# Mutating a minibinder against a HEPN domain-containing protein

The target is a HEPN domain-containing protein from unclassified Candidatus Aminicenantes.

Target sequence: MQKVERWRIKQLESNLKDIASLLLKFGHPEWANVFLHYAEEAQGIYLARRFPVWQLKNLIRNIRFCFKQSSSLFNIPLQVIHNGRQSQKEIELVAEFHSLFHLLAELEEKLKEKIH

Starting binder, 63 residues: MTKLEKAKRMMKLAAEYYERSGDEEAMREFRQKLFKYLAGEIPAEEVFAFLDKLLAEVEAAEQ

The two are predicted to dock like this:
Amino acid sequence: MQKVERWRIKQLESNLKDIASLLLKFGHPEWANVFLHYAEEAQGIYLARRFPVWQLKNLIRNIRFCFKQSSSLFNIPLQVIHNGRQSQKEIELVAEFHSLFHLLAELEEKLKEKIH
Amino acid sequence: MTKLEKAKRMMKLAAEYYERSGDEEAMREFRQKLFKYLAGEIPAEEVFAFLDKLLAEVEAAEQ
């Protein structure tokens, strides 16, 4: 039996949907669609009768890849910085990314735990 | 301070620097460092040191 609680997968889905919604608000529909697609994958994992550990591991890896290397996510002006006020409006998106990284770390830790 | 509270402070310092400098290239570098911090790849003190250097530069330029 896996140690990953299904409510964490539902939380992952919700977090990814919230990020997608914020990306749409900031005018980044292509990235919003990427995160919406990952939210749909999380929903599929949440609803699966047998917990699909391999699918979850791949999902986590793919999400983390969005923030590495040549990803264009860094090039999107998520911090559309206009006179300080705009950077504060982007704090909400940063908070969602922080929650995402925290949740991914928790899931990775749970996936390492052995069940006996 | 929590990790999120530190990130919010980083954003506020970066916004202050940008407001005084208009330095778009520094903001791109800040975004990369911020995401590395959030991902746990670099410590908060590395991002704050970068921001402190930027703020010191704009402070000197205004004098």

Every structure here, and every gain, loss or tie in binding, is computed rather than measured.

## Trial 1

If we make L4→R in the binder, do we lose affinity?

Result: Yes, predicted affinity falls. L4, in helix 1, rests against target A95 and H98. With arginine, the binder cannot be placed reliably, which suggests that a long, charged side chain suits this spot poorly.

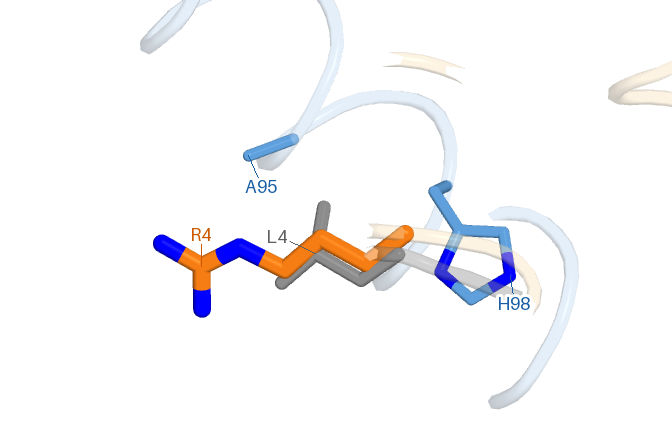
L4→R near target A95 and H98, with the old side chain gray, the new one orange and target residues blue. Here and below, any dashes link polar atoms that lie close in one sampled model; the text counts only contacts that most of the models share.

## Trial 2

Briefly: L34→D and binding?

Result: The mutation impairs predicted binding. L34, in helix 2, only grazes target Q79 and V94, yet aspartate leaves the binding mode uncertain. A charge may be costly beside this partly nonpolar surface.

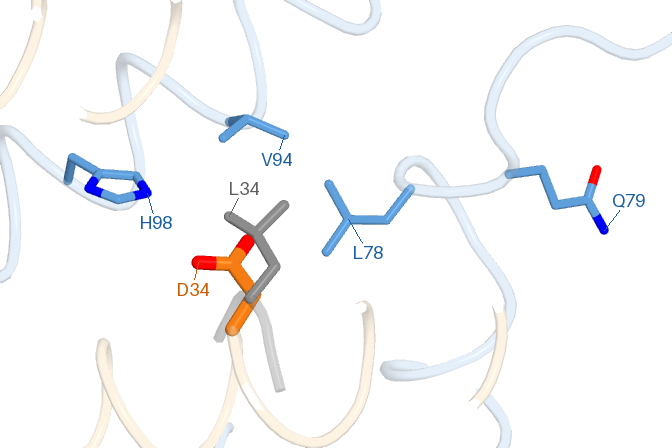
L34→D near target L78, Q79, V94 and H98.

## Trial 3

For binding to the target, is L38→F an upgrade or a downgrade?

Result: A large predicted upgrade, and the new working design. L38, in helix 2, meets target H98 and F101. Phenylalanine also reaches V94 and F97, plausibly filling this hydrophobic patch better. Elsewhere, binder A14 and A15 gain contact with target Q79, and A15 with I81.

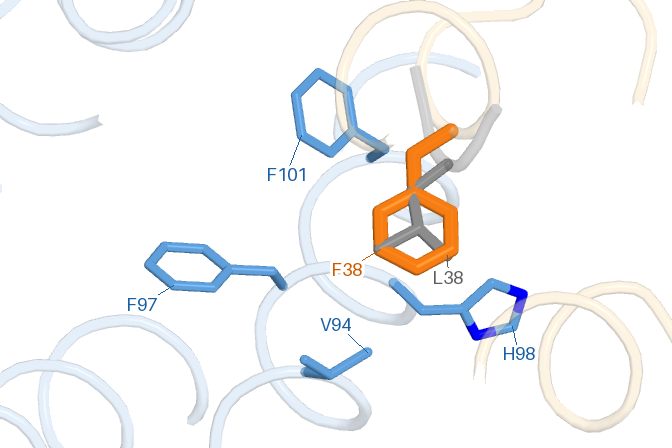
L38→F near target V94, F97, H98 and F101.

## Trial 4

Does L4→V/A15→Y/R31→V lose or gain affinity relative to the working design?

Result: It loses a great deal of predicted affinity. V4 merely brushes target A95 and H98. Y15 trades target Q79 and I81 for G84 and R85, hydrogen-bonding to the R85 backbone. In helix 2, V31 keeps some packing but cannot make arginine's hydrogen bonds to target Q79 and the F74 and I76 backbone. The binder shifts, and no single mutation can be blamed.

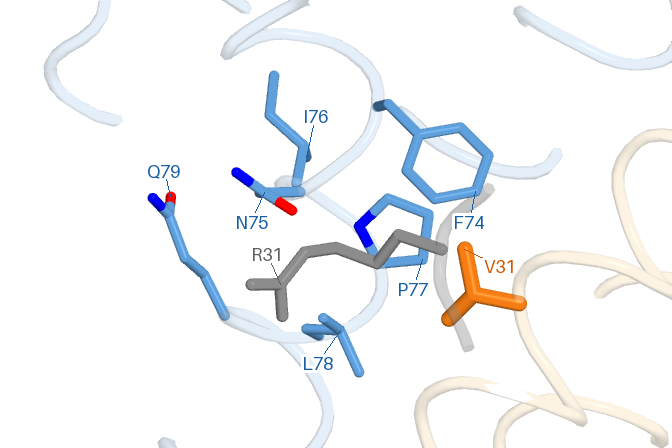
R31→V near target F74, I76, P77, L78 and Q79.

## Trial 5

Would F35→Y strengthen the binder's grip?

Result: No, the predicted grip is much weaker. F35, in helix 2, nestles among target F67, F74, L78, F97 and F101. With tyrosine, no dependable complex emerges. The added hydroxyl may be hard to accommodate with the neighboring binder side chains as they stand.

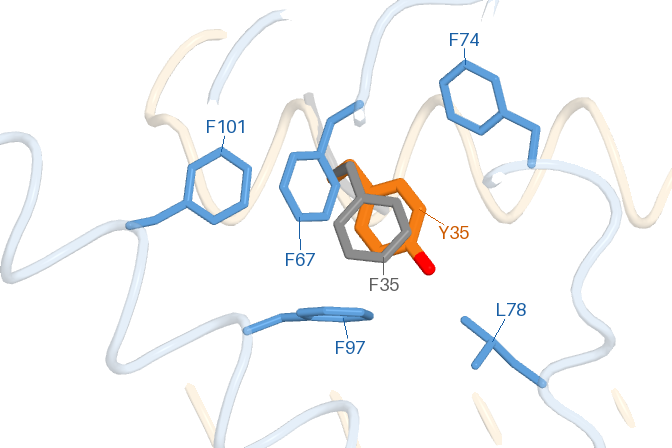
F35→Y near target F67, F74, L78, F97 and F101.

## Trial 6

After R28→Y, how well does this binder bind?

Result: Far less well, by prediction. R28, in helix 2, lies against target F74 and hydrogen-bonds to N75 and the backbone of Q69 and S71. Tyrosine leaves the placement unresolved, probably because it cannot reproduce arginine's spread of hydrogen-bond donors.

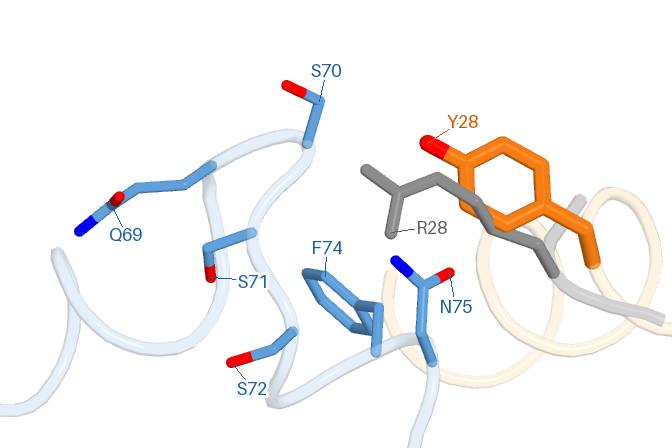
R28→Y near target Q69, S71, F74 and N75.

## Trial 7

If we make R31→V/Q32→V/K36→Y, do we lose affinity?

Result: Yes, predicted affinity falls sharply. All three lie in helix 2. V31 again forfeits arginine's hydrogen bonds, V32 keeps target F74 but loses the hydrogen bonds to Q69, and Y36 gives up a faint Q69 contact. The binder shifts. R31→V is common to this loss and trial 4, making it a suspect, though it is not tested alone.

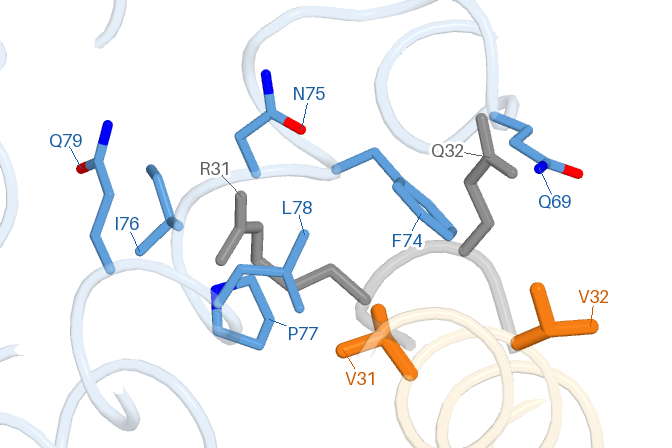
R31→V/Q32→V near target Q69, F74, I76 and Q79.

## Trial 8

Briefly: M27→L/Q32→T/F35→Q and binding?

Result: Predicted binding is badly impaired. These helix 2 positions normally engage target Q79, Q69 and the cluster around F74, respectively, but the variant has no trustworthy placement. Swapping a ring for polar glutamine in that hydrophobic cluster is a plausible cause, although the other mutations may contribute.

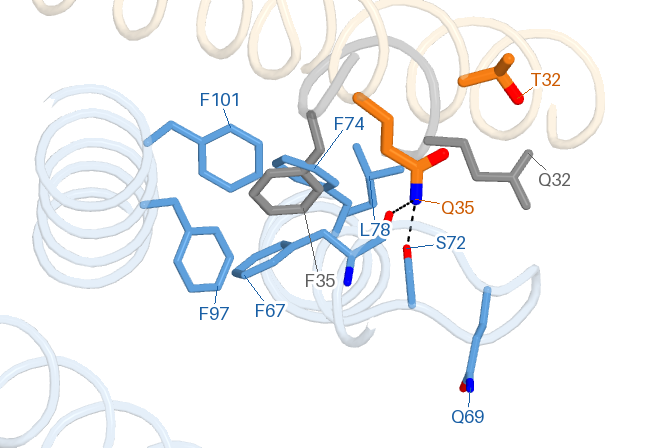
F35→Q/Q32→T near target F67, Q69, F74, L78 and F97.

## Trial 9

Is R9→K an upgrade or a downgrade?

Result: Neither; it is predicted to be a sideways move, and the working design keeps R9. Neither side chain makes lasting target contact from this helix 1 position, and the positive charge is preserved.

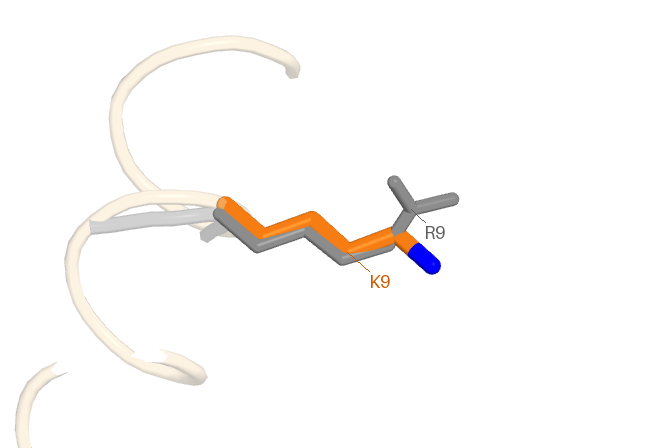
R9→K, with no target residue close enough to be drawn.

## Trial 10

Could you tell me whether F38→V loses or gains affinity?

Result: It loses heavily in predicted affinity. F38 spans target V94, F97, H98 and F101, whereas valine yields no convincing complex. It is probably too short to cover the patch, and its β-branching is less favorable in a helix.

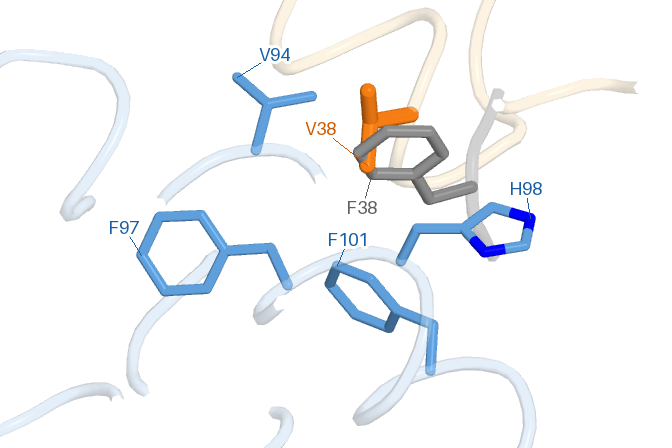
F38→V near target V94, F97, H98 and F101.

## Trial 11

Would M27→V strengthen the binder's grip?

Result: No, it greatly weakens the modelled grip. M27 reaches target Q79, while valine makes no lasting target contact. Binder A14 and A15 also lose Q79, and R31 stops packing against target I76. New contacts from binder R28 to target N75 and L34 to V94 do not compensate. Methionine's length may help seat this loop.

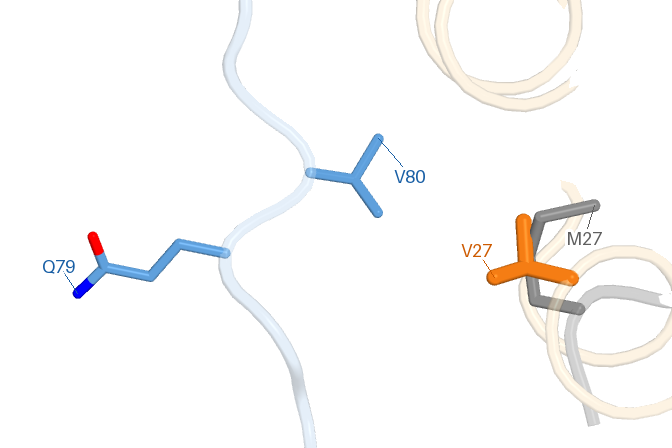
M27→V near target Q79 and V80.

## Trial 12

After F35→P/K36→Y/A39→L, how well does this binder bind?

Result: Much less well, in the prediction, with no reliable placement. Proline removes the ring from the target's F67/F74/F97 cluster and probably disrupts helix 2. Leucine could also crowd target F101, which A39 touches, while K36 only skims Q69. Their effects cannot be separated.

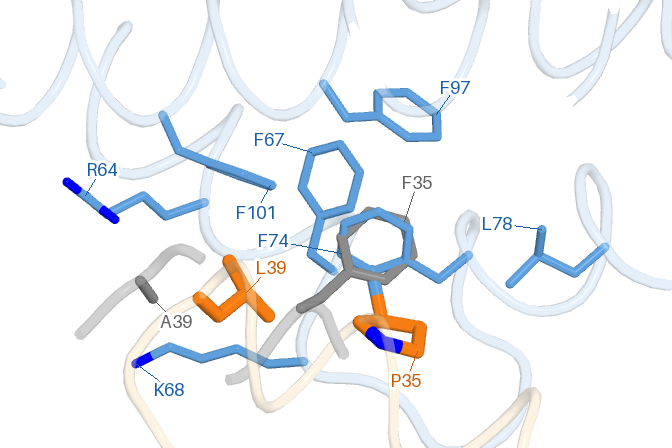
F35→P/A39→L near target F67, F74, F97 and F101.

## Trial 13

If we make K12→F/A15→I/R28→A, do we lose affinity?

Result: Yes, predicted affinity drops steeply and the binding mode becomes uncertain. In helix 1, K12 grazes target I81 and Q86, and A15 sits against Q79 and I81, so larger groups may crowd the loop. Alanine also removes R28's hydrogen bonding. That fits trial 6 without isolating the cause.

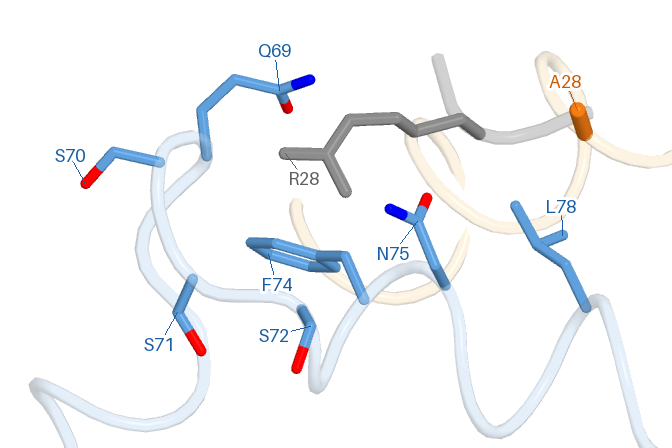
R28→A near target Q69, S71, F74 and N75.

## Trial 14

Briefly: K3→M and binding?

Result: Predicted binding suffers greatly, and the complex is poorly defined. K3, near the start of helix 1, leans on target H98. Methionine has similar reach but no charge; that contact alone does not explain so large a loss.

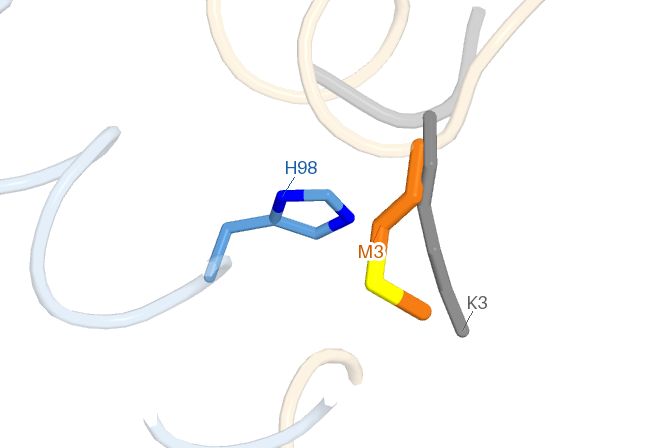
K3→M near target H98.

## Trial 15

Is L34→F an upgrade or a downgrade?

Result: A large predicted downgrade, with no settled placement. L34 lightly touches target L78 and V94. Since aspartate also loses here, this position may need both leucine's nonpolar character and its size, perhaps partly for the binder's own packing.

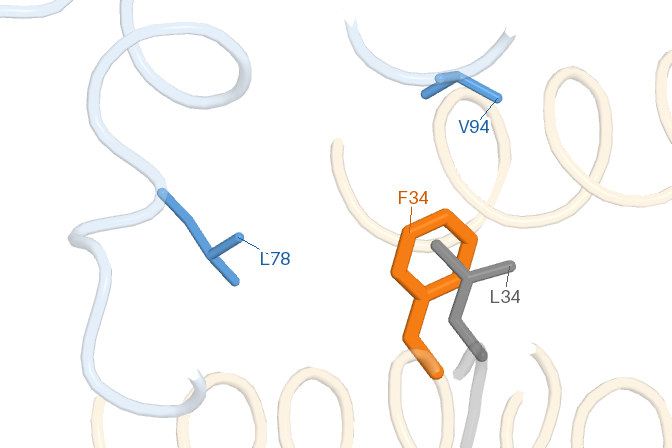
L34→F near target L78 and V94.

## Trial 16

Does Q32→I/F35→Y/F38→L lose or gain affinity relative to the working design?

Result: It gains predicted affinity and becomes the working design. I32 replaces hydrogen bonds to target Q69 with nonpolar contact and keeps F74. Y35 retains target F67, F74, L78 and F97 but loses F101. L38 retains V94, H98 and F101 but loses F97. Binder M11 gains target L78, while L4 loses H98.

Tyrosine alone loses in trial 5, and leucine trails phenylalanine in trial 3, so these positions appear to depend on one another. The smaller L38 may make room for Y35, but no mutation can take the credit alone.

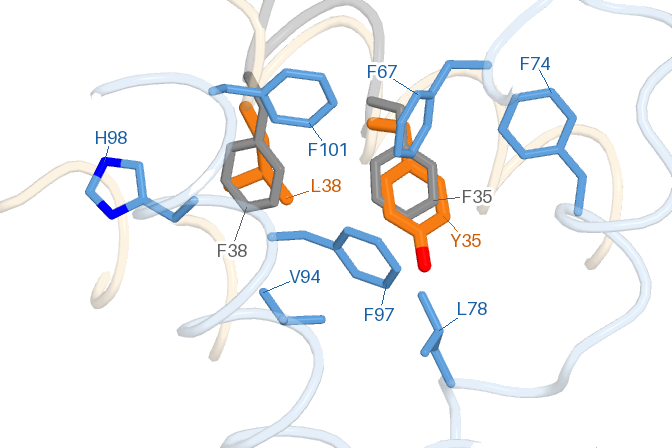
F35→Y/F38→L near target F67, F74, L78, V94, F97, H98 and F101.

## The best design

Trial 16 gives the best design, with a confidently modelled interface and far better predicted binding than the start. Position 38 is back to leucine, so the net change is Q32→I/F35→Y.

Final sequence: MTKLEKAKRMMKLAAEYYERSGDEEAMREFRIKLYKYLAGEIPAEEVFAFLDKLLAEVEAAEQ

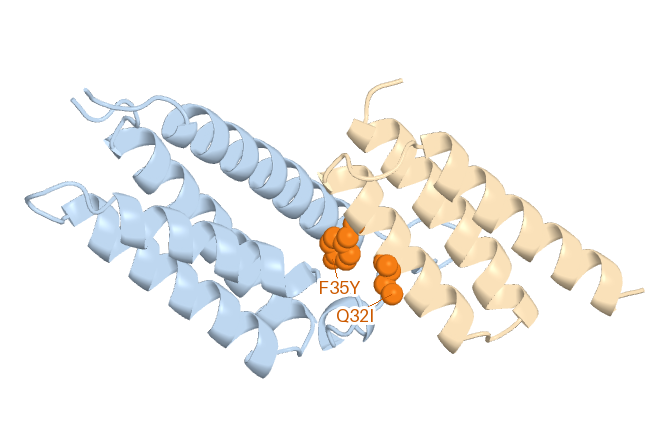
The final complex, with the target pale blue, the binder pale orange and side chains that differ from the start as orange spheres.

## What this target wants

The predictions favor an aromatic ring at binder position 35, among target F67, F74, L78 and F97, and a sizeable hydrophobic residue at 38, against V94, H98 and F101. These are best chosen together with position 32: I32/Y35/L38 leads, followed by Q32/F35/F38.

They also favor arginines at binder positions 28 and 31, hydrogen-bonding along the target's Q69–Q79 stretch, and the long M27 against target Q79. The evidence for R31 comes only from combined mutations, as does the case for keeping A15 and A39 small. Binder K3, L4 and L34 are best retained. Binder M11, never varied, supplies nonpolar contact with target L78, I91 and V94.

The predictions argue against introducing charge at binder positions 4 or 34, a ring at 28 or 34, methionine at 3, valine at 27 or 38, and tyrosine at 35 without accompanying changes.